User: The target is a DUF6924 domain-containing protein from Deinococcus.

Target sequence: MPFTLPEPDDLTSLLVRTDYSDNDSWQTALAAATAPVQLAEMPTPFVARFTIVEHADYDGLSIAALSAALHDSALNELFVVDKVSTTEEEHTLLVVHVDEADGGAIHSFRVSPEYAWAVQNNLCLANMDFQEFAVNVDRDGVYRGGSTPTSSDGA

Starting nanobody, numbered sequentially along the chain: QVQLVESGGGLVQAGGSLRLSCAASGRNFSTFGMAWFRQAPGKEREFVAAVLLLGEPDYADSVKGRFTISRDNAKNTVFLQMNSLKPEDTAVYYCAALVLDLGSGPHKFRLYWGQGTQVTVSS

Predicted starting complex, target first:
Amino acid sequence: MPFTLPEPDDLTSLLVRTDYSDNDSWQTALAAATAPVQLAEMPTPFVARFTIVEHADYDGLSIAALSAALHDSALNELFVVDKVSTTEEEHTLLVVHVDEADGGAIHSFRVSPEYAWAVQNNLCLANMDFQEFAVNVDRDGVYRGGSTPTSSDGA
Amino acid sequence: QVQLVESGGGLVQAGGSLRLSCAASGRNFSTFGMAWFRQAPGKEREFVAAVLLLGEPDYADSVKGRFTISRDNAKNTVFLQMNSLKPEDTAVYYCAALVLDLGSGPHKFRLYWGQGTQVTVSS
């Protein structure tokens, strides 16, 4: 049965819950994704802003089902808390995008919760493209802010 | 590399107004927030105002209601409208930008600083 995505609240992105096996694990993953991030001397923390999408019928929805709903909407991307999010220690989020210019091709990557704010903020405002994050994932497919370590990060 | 250039500083009488501007330029970067800080002689640098990609602007209590921070549509320029200026606002005003360097390693977020612009408020 197809589902229809709701309109996100102003300046938020949809976060769809697809793992309903353990509510405590869900709350832990959600807390990680929405934790404020303090950077440098900036006193205002950065935070990912989500409209939460929950329904018992969404348990175990596939990327294909999510992508079909996304294609039928005015939205460009979704964030997902899935079984990987709730069961793995890192609590990575799935980010799903449908590329209308590429015949509706489905693209996804995972983001660590510490960088969920960066992905959400920039995609929500179309300040950066989905692909700008997707090409910068680590070897395991997770975006963690980019790849190569440096020794001179105090400049 | 990202460079920040401030302008709009000067001498003004108490009660007057000034508008500061700061432009970020460079290649392969994206800003996540821009801010103004200030430093008076013999004092530590202090926060004045910030605007991030999302959320309401933030202000130090000492300037709230008198100063307004804003960004241009391209999000690479930030302004500080300073009204009802007081002698205690006298300082060098620094622009700062939190930048994602798209070609760097795991510490891709860097805070860049301008050279500063002098604001002097005479009584």
């Amino acid at each position: 049965m197809p589902f229809t995505l709701p309109e996100p609240d102003d300046l938020t992105s949809l976060l769809v819950r697809t793992d309903y096996s353990d509510n405590d694990s869900w709350q832990t993953a959600l807390a990680a994704a929405t934790a404020p991030v303090q950077l440098a001397e900036m006193p205002t923390p950065f935070v990912a802003r989500f409209t939460i999408v929950e329904h018992a019928d969404y348990d175990g929805l596939s990327i294909a089902a999510l992508s079909a709903a996304l294609h039928d909407s005015a939205l460009n991307e979704l964030f997902v808390v899935d079984k990987v999010s709730t069961t793995e220690e890192e609590h990575t989020l799935l980010v799903v995008h449908v590329d209308e210019a590429d015949g509706g091709a489905i693209h996804s990557f995972r983001v660590s919760p510490e960088y969920a704010w960066a992905v959400q903020n920039n995609l929500c405002l179309a300040n950066m493209d989905f692909q700008e994050f997707a090409v910068n994932v680590d070897r395991d497919g997770v975006y963690r802010g980019g790849s190569t370590p440096t020794s001179s990060d105090g400049a | 590399q990202v460079q920040l250039v401030e302008s709009g500083g000067g001498l003004v009488q108490a009660g007057g107004s000034l508008r500061l501007s700061c432009a970020a330029s460079g290649r392969n970067f994206s800003t996540f927030g821009m801010a103004w800080f200030r430093q008076a002689p013999g004092k530590e640098r202090e926060f004045v105002a910030a605007v991030l990609l999302l959320g309401e602007p933030d202000y130090a209590d000492s300037v709230k209601g008198r100063f307004t921070i804003s960004r241009d549509n391209a999000k690479n320029t930030v302004f500080l409208q300073m009204n009802s200026l007081k002698p205690e606002d006298t300082a060098v005003y620094y622009c700062a930008a939190l930048v994602l360097d798209l070609g760097s390693g795991p510490h891709k977020f860097r805070l860049y600083w301008g050279q500063g612009t002098q604001v002097t408020v005479s009584s």

Expert: All structures and effects on binding here are computational predictions, not measurements.

User: Give a verdict on S30Y with D58T: tighter, looser, or same binding?

Expert: Tighter, by prediction. In CDR1, S30 hydrogen-bonds to target N127 and touches M128; tyrosine gives up that bond but reaches E132 as well as M128. In CDR2, T58 keeps the hydrogen bond to target T44 and also nestles against it. Either mutation could be responsible, and both enter the parent sequence.

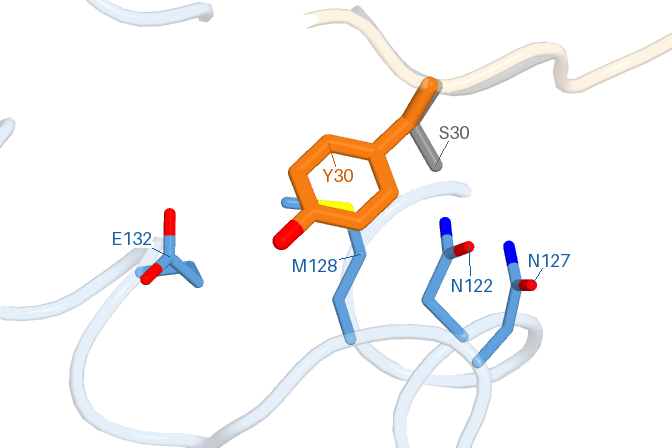
S30Y near target N127, M128 and E132, with the old side chain gray, the new one orange and target residues blue. Throughout, dashed lines are the polar contacts of just the one model drawn; only those that persist from model to model count as bonds in the text.

User: Is L111M deleterious to binding of the target?

Expert: No, it is predicted to be advantageous. This CDR3 residue lets go of target A40 but stays against E41 and M42, while binder L52 gains contact with M42. Flexible methionine may fit this loop more comfortably. It joins the parent sequence.

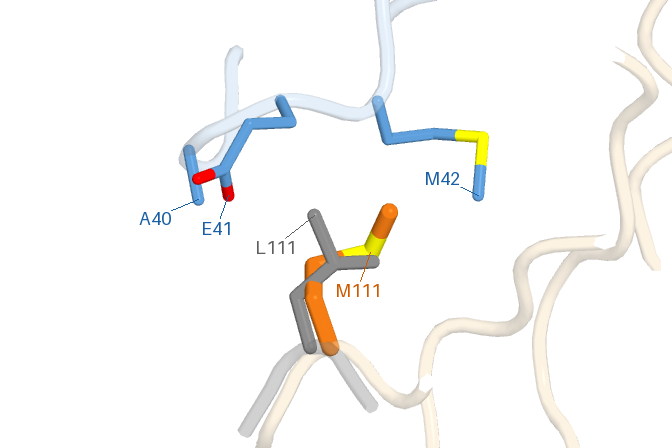
L111M beside target A40, E41 and M42.

User: Is the L53Y and F109L variant predicted to strengthen or weaken binding?

Expert: Predicted to weaken it greatly. In the parent sequence, CDR2's L53 lies against target N121 and L125, and CDR3's F109 against Y115 and W117. The variant has no reliable binding pose, so neither mutation can be singled out.

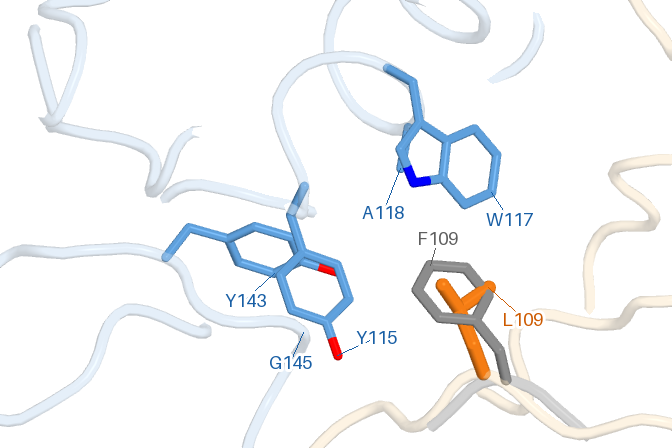
F109L near target Y115 and W117.

User: Would L53M alone be a step backward?

Expert: Yes, predicted binding worsens. Methionine keeps leucine's contacts with target N121 and L125 and adds N122 and N127, so lost contacts are not the explanation. Compact, branched leucine may simply fit better.

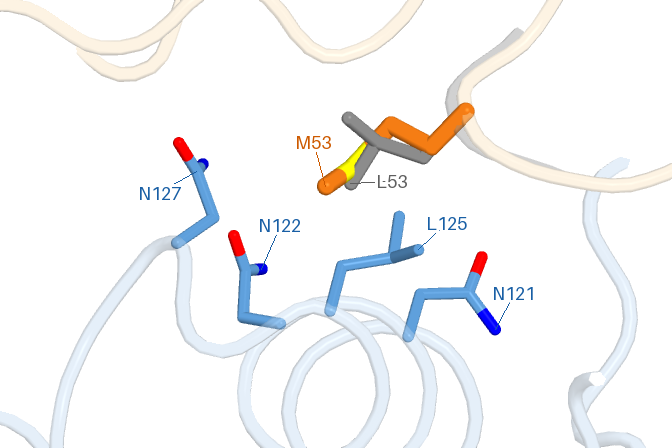
L53M among target N121, N122, L125 and N127.

User: How do L54K and H107L affect recognition of the target?

Expert: Predicted recognition suffers badly, and no dependable pose emerges. Binder L54 normally sits among target L11, R49, N121 and L125, while CDR3's H107 touches N136 and hydrogen-bonds to Y143. Lysine would bring positive charge near R49 and leucine cannot make histidine's bond, but their effects are not separable.

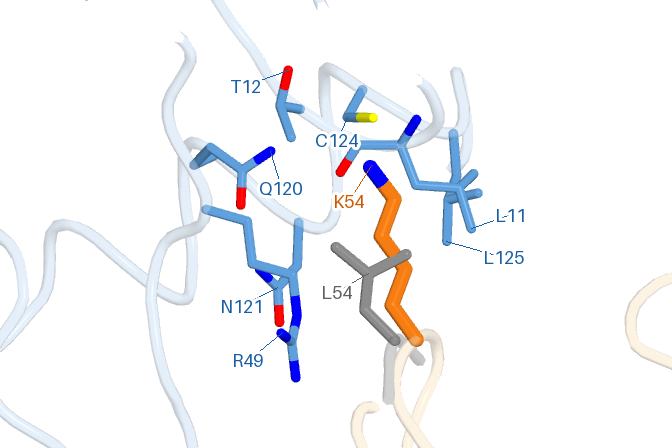
L54K laid onto the parent sequence's pose, near target L11, R49, N121 and L125.

User: Tighter, looser, or the same with Y30T and M111V?

Expert: Much looser, the prediction says. Y30 in the parent sequence rests on target M128 and hydrogen-bonds to E132, whereas threonine only grazes the area. V111 keeps target E41 but loses M42, as do binder A35 and L52. Both replacements may be too short, despite new contacts elsewhere.

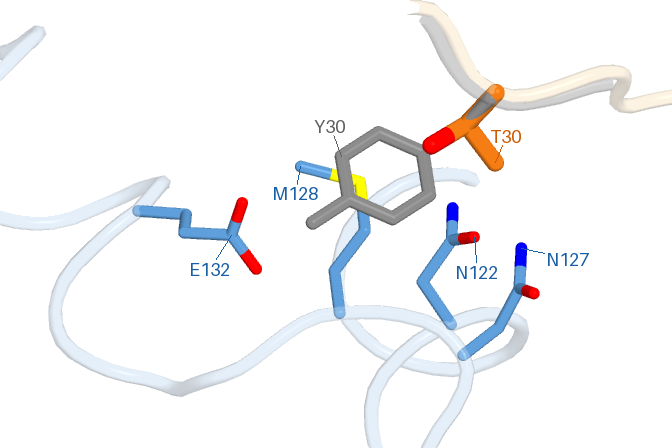
Y30T near target N122, N127, M128 and E132.

User: Is Y30N with G33Y deleterious?

Expert: Yes, severely so in the prediction, which finds no convincing pose. The pair removes the tyrosine that meets target M128 and E132, and puts a large ring where CDR1's G33 just brushes target M42. Either could contribute.

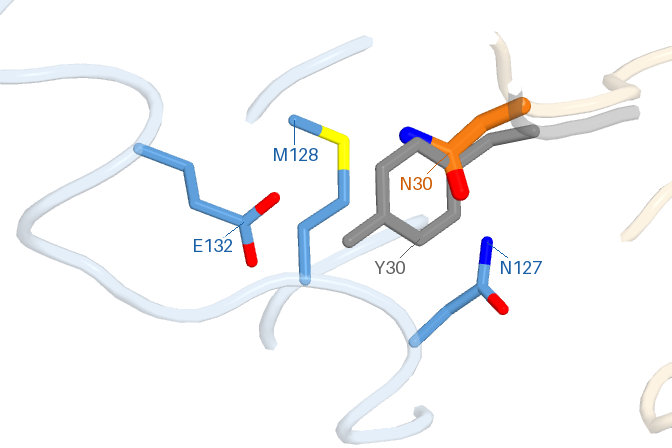
Y30N beside target N127, M128 and E132.

User: Is Y30T by itself predicted to strengthen or weaken binding?

Expert: Predicted to weaken it. Threonine touches target M128 but loses E132 and its hydrogen bond. The decline is smaller than with M111V included, suggesting that valine adds its own penalty.

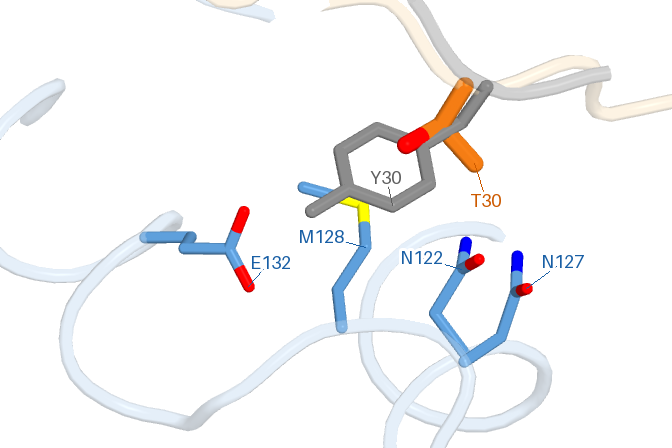
Y30T with target N122, N127, M128 and E132.

User: Would L52F with L54R be a step backward?

Expert: Yes, a large predicted one, with no trustworthy pose. CDR2's L52 normally lies along target M42, T44 and F46. Phenylalanine might crowd that loop, and arginine at binder position 54 might repel target R49, but neither idea is tested alone.

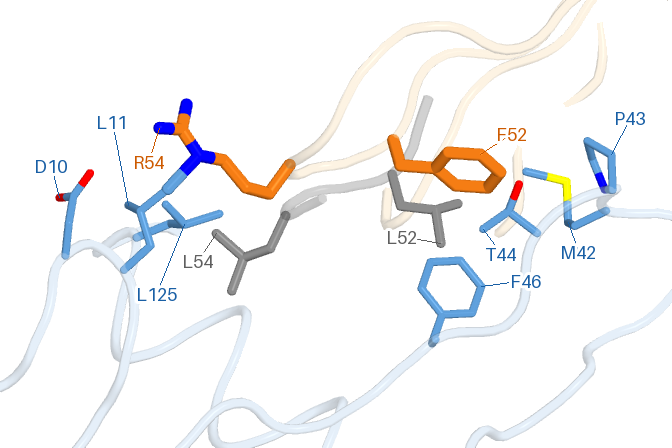
L52F and L54R near target L11, M42, T44, F46 and L125.

User: Could you help me understand the effect of G33W on recognition?

Expert: Recognition is predicted to suffer greatly. Tryptophan reaches target M42, P43 and F46, where glycine hardly touches anything. However, binder F32 loses target M128, A35 loses M42 and L52 loses T44. The ring seems to wedge its neighbors away.

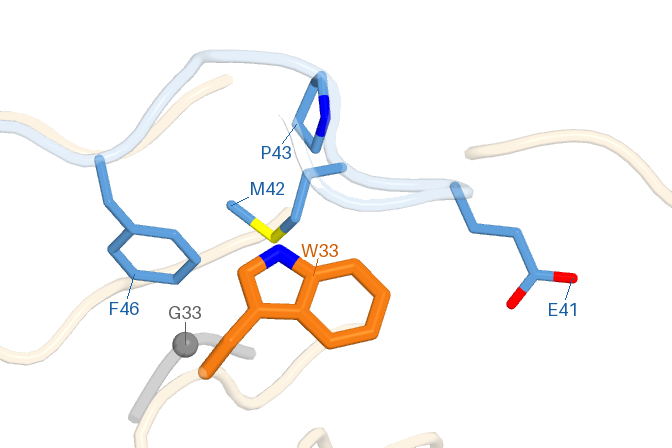
G33W against target M42, P43 and F46.

User: What is the verdict on G55Q with F109I?

Expert: About the same predicted binding. CDR2's G55 only skims target R49; glutamine hydrogen-bonds to T44 and the P45 backbone, but binder T58 loses its own bond to T44. Isoleucine preserves phenylalanine's contacts with target Y115 and W117. Gains and losses may cancel, and the parent sequence stays unchanged.

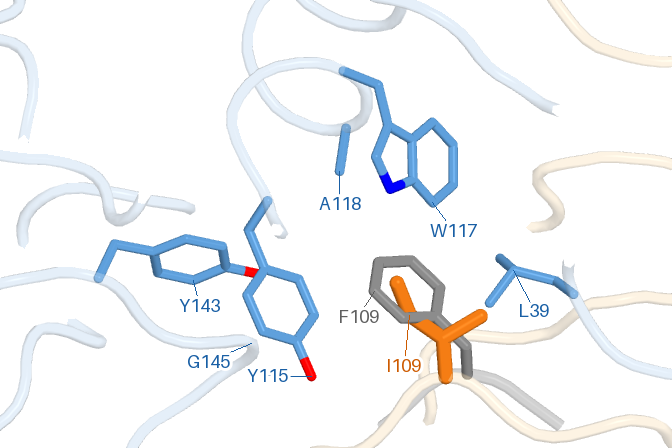
F109I beside target Y115 and W117.

User: Is L53Y with L54W deleterious?

Expert: Yes, it is predicted to be very harmful, and the pose becomes uncertain. Both leucines normally lean on the target helix carrying N121 and L125. Larger aromatic side chains may not fit there.

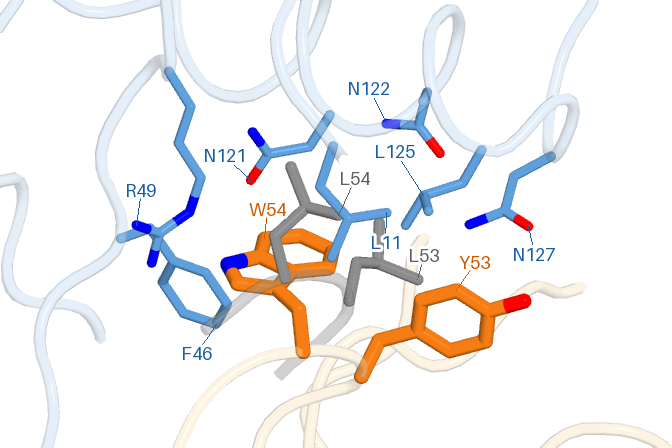
L53Y and L54W near target R49, N121 and L125.

User: Is Y30N alone predicted to strengthen or weaken binding?

Expert: Predicted to weaken it. Like threonine, asparagine retains target M128 but falls short of E132. The pairing with G33Y fares far worse, which again suggests that binder position 33 has little room.

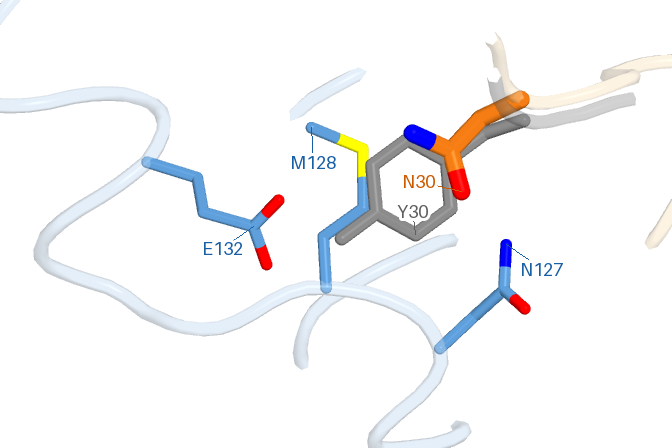
Y30N near target N127, M128 and E132.

User: Would L54Y be a step backward?

Expert: Yes, predicted binding worsens sharply. Tyrosine keeps target L11, R49, N121 and L125 and even hydrogen-bonds to Q120, so its own contacts do not explain this. Binder F32 loses target M128 and L52 loses M42, hinting that the ring disturbs the wider fit.

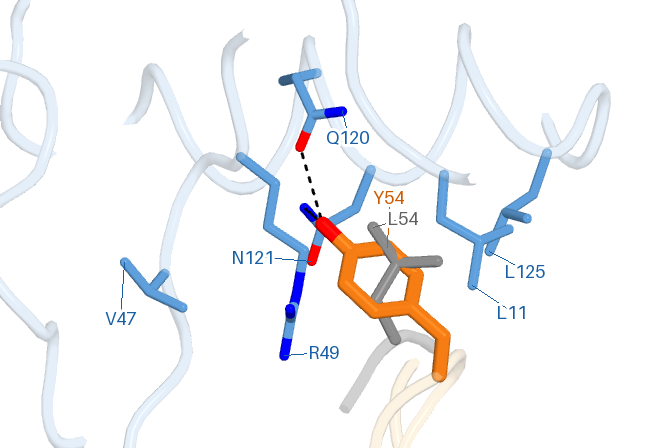
L54Y among target L11, R49, Q120, N121 and L125.

User: What do L52Y and P106K do to recognition?

Expert: It is expected to suffer. Y52 keeps target M42, T44 and F46 and hydrogen-bonds to the T44 backbone, but binder L53 loses N121 and L125. In CDR3, proline's faint contact with target G146 to T148 gives way to a lysine with no stable partner. Either mutation could be at fault.

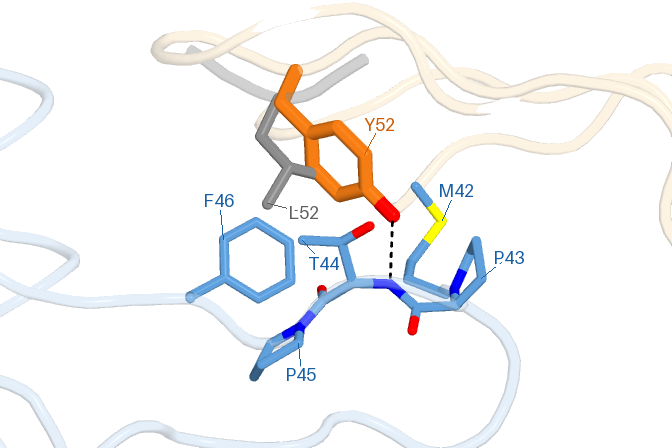
L52Y beside target M42, T44 and F46.

User: Tighter, looser, or the same with L52N and H107S?

Expert: Tighter, as predicted for the pair. N52 gives up target M42 and T44, keeps F46 and hydrogen-bonds to the P45 backbone. S107 trades target N136 and Y143 for a backbone-to-backbone hydrogen bond with S147. Binder E56 gains a salt bridge to target R49, and A50 meets P43 and T44. Smaller polar residues may let the loops settle differently. Both mutations enter the parent sequence.

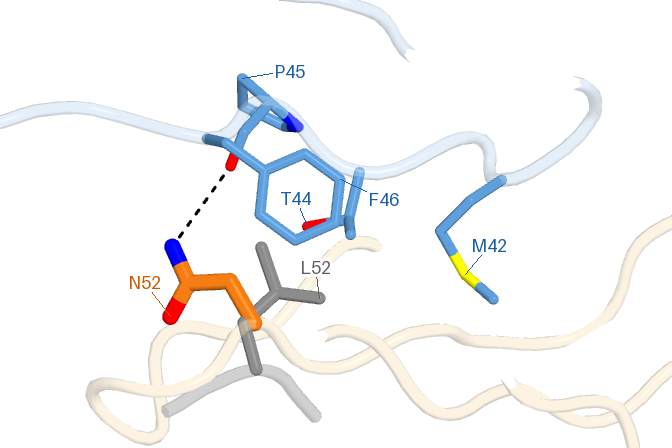
L52N near target P45 and F46.

User: Is Y30R with L100Y deleterious?

Expert: No, the prediction finds it advantageous. R30 loses target E132 but keeps M128 and hydrogen-bonds to the N127 backbone, so a bond to E132 appears dispensable. In CDR3, Y100 retains leucine's contact with target M128 and adds Y143, both touching it and hydrogen-bonding to it. Credit cannot be divided, and the parent sequence takes both.

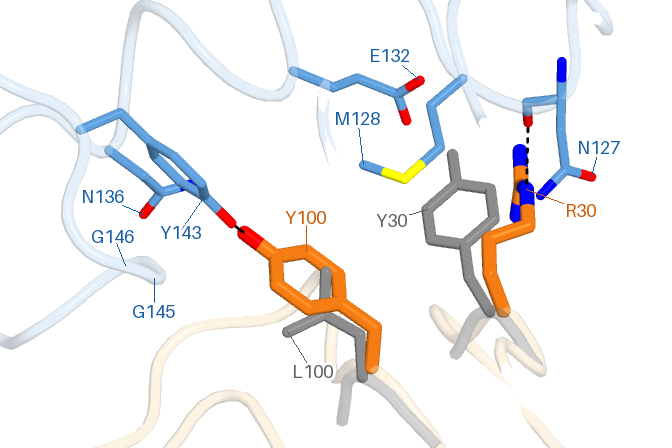
Y30R and L100Y near target N127, M128, E132 and Y143.

User: Is G33F with Y100W predicted to strengthen or weaken binding?

Expert: Predicted to weaken it greatly, with a shifted pose. F33 presses against target M42 and F46, which glycine only grazes, while binder A35 loses M42. W100 touches target A118 and M128 but loses Y143. Crowding at position 33 would echo G33W, though tryptophan may also contribute.

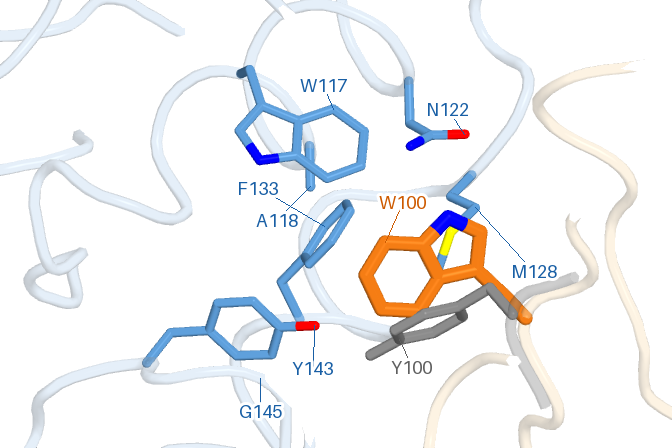
Y100W near target A118, M128 and Y143.

User: Which design is best overall?

Expert: The one carrying S30R, L52N, D58T, L100Y, H107S and L111M. It has a confidently modelled interface and far better predicted binding than the start.

Final sequence: QVQLVESGGGLVQAGGSLRLSCAASGRNFRTFGMAWFRQAPGKEREFVAAVNLLGEPTYADSVKGRFTISRDNAKNTVFLQMNSLKPEDTAVYYCAALVYDLGSGPSKFRMYWGQGTQVTVSS

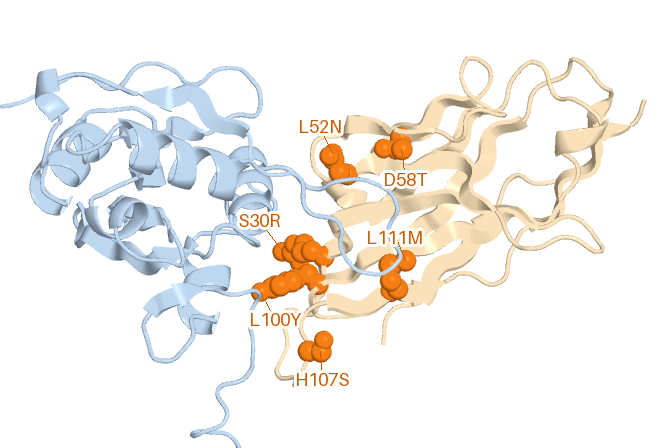
The final complex, with the target pale blue, the binder pale orange and side chains that differ from the start as orange spheres.

User: What does this target want from a binder?

Expert: The predictions favor hydrophobic cover supported by well-placed polar bonds. Around target M128, they prefer a long side chain at binder position 30, arginine or tyrosine, with F32 and Y100 alongside and Y100 bonding to target Y143. Against target N121 and L125, they favor leucines at binder positions 53 and 54, with E56 pairing with R49 nearby.

The target's L39 to F46 loop suits methionine at binder position 111, hydrophobic L98, and hydrogen bonds from N52 and T58. Target Y115 and W117 take a hydrophobic residue at binder position 109, phenylalanine or possibly isoleucine.

The predictions disfavor threonine or asparagine at binder position 30 and a bulky ring in place of G33 or L54. Aromatics at 52 or 53, positive charge at 54 and valine at 111 also fare poorly, though only in paired mutations. Extra contacts at one position tend not to help when they cost neighboring residues theirs.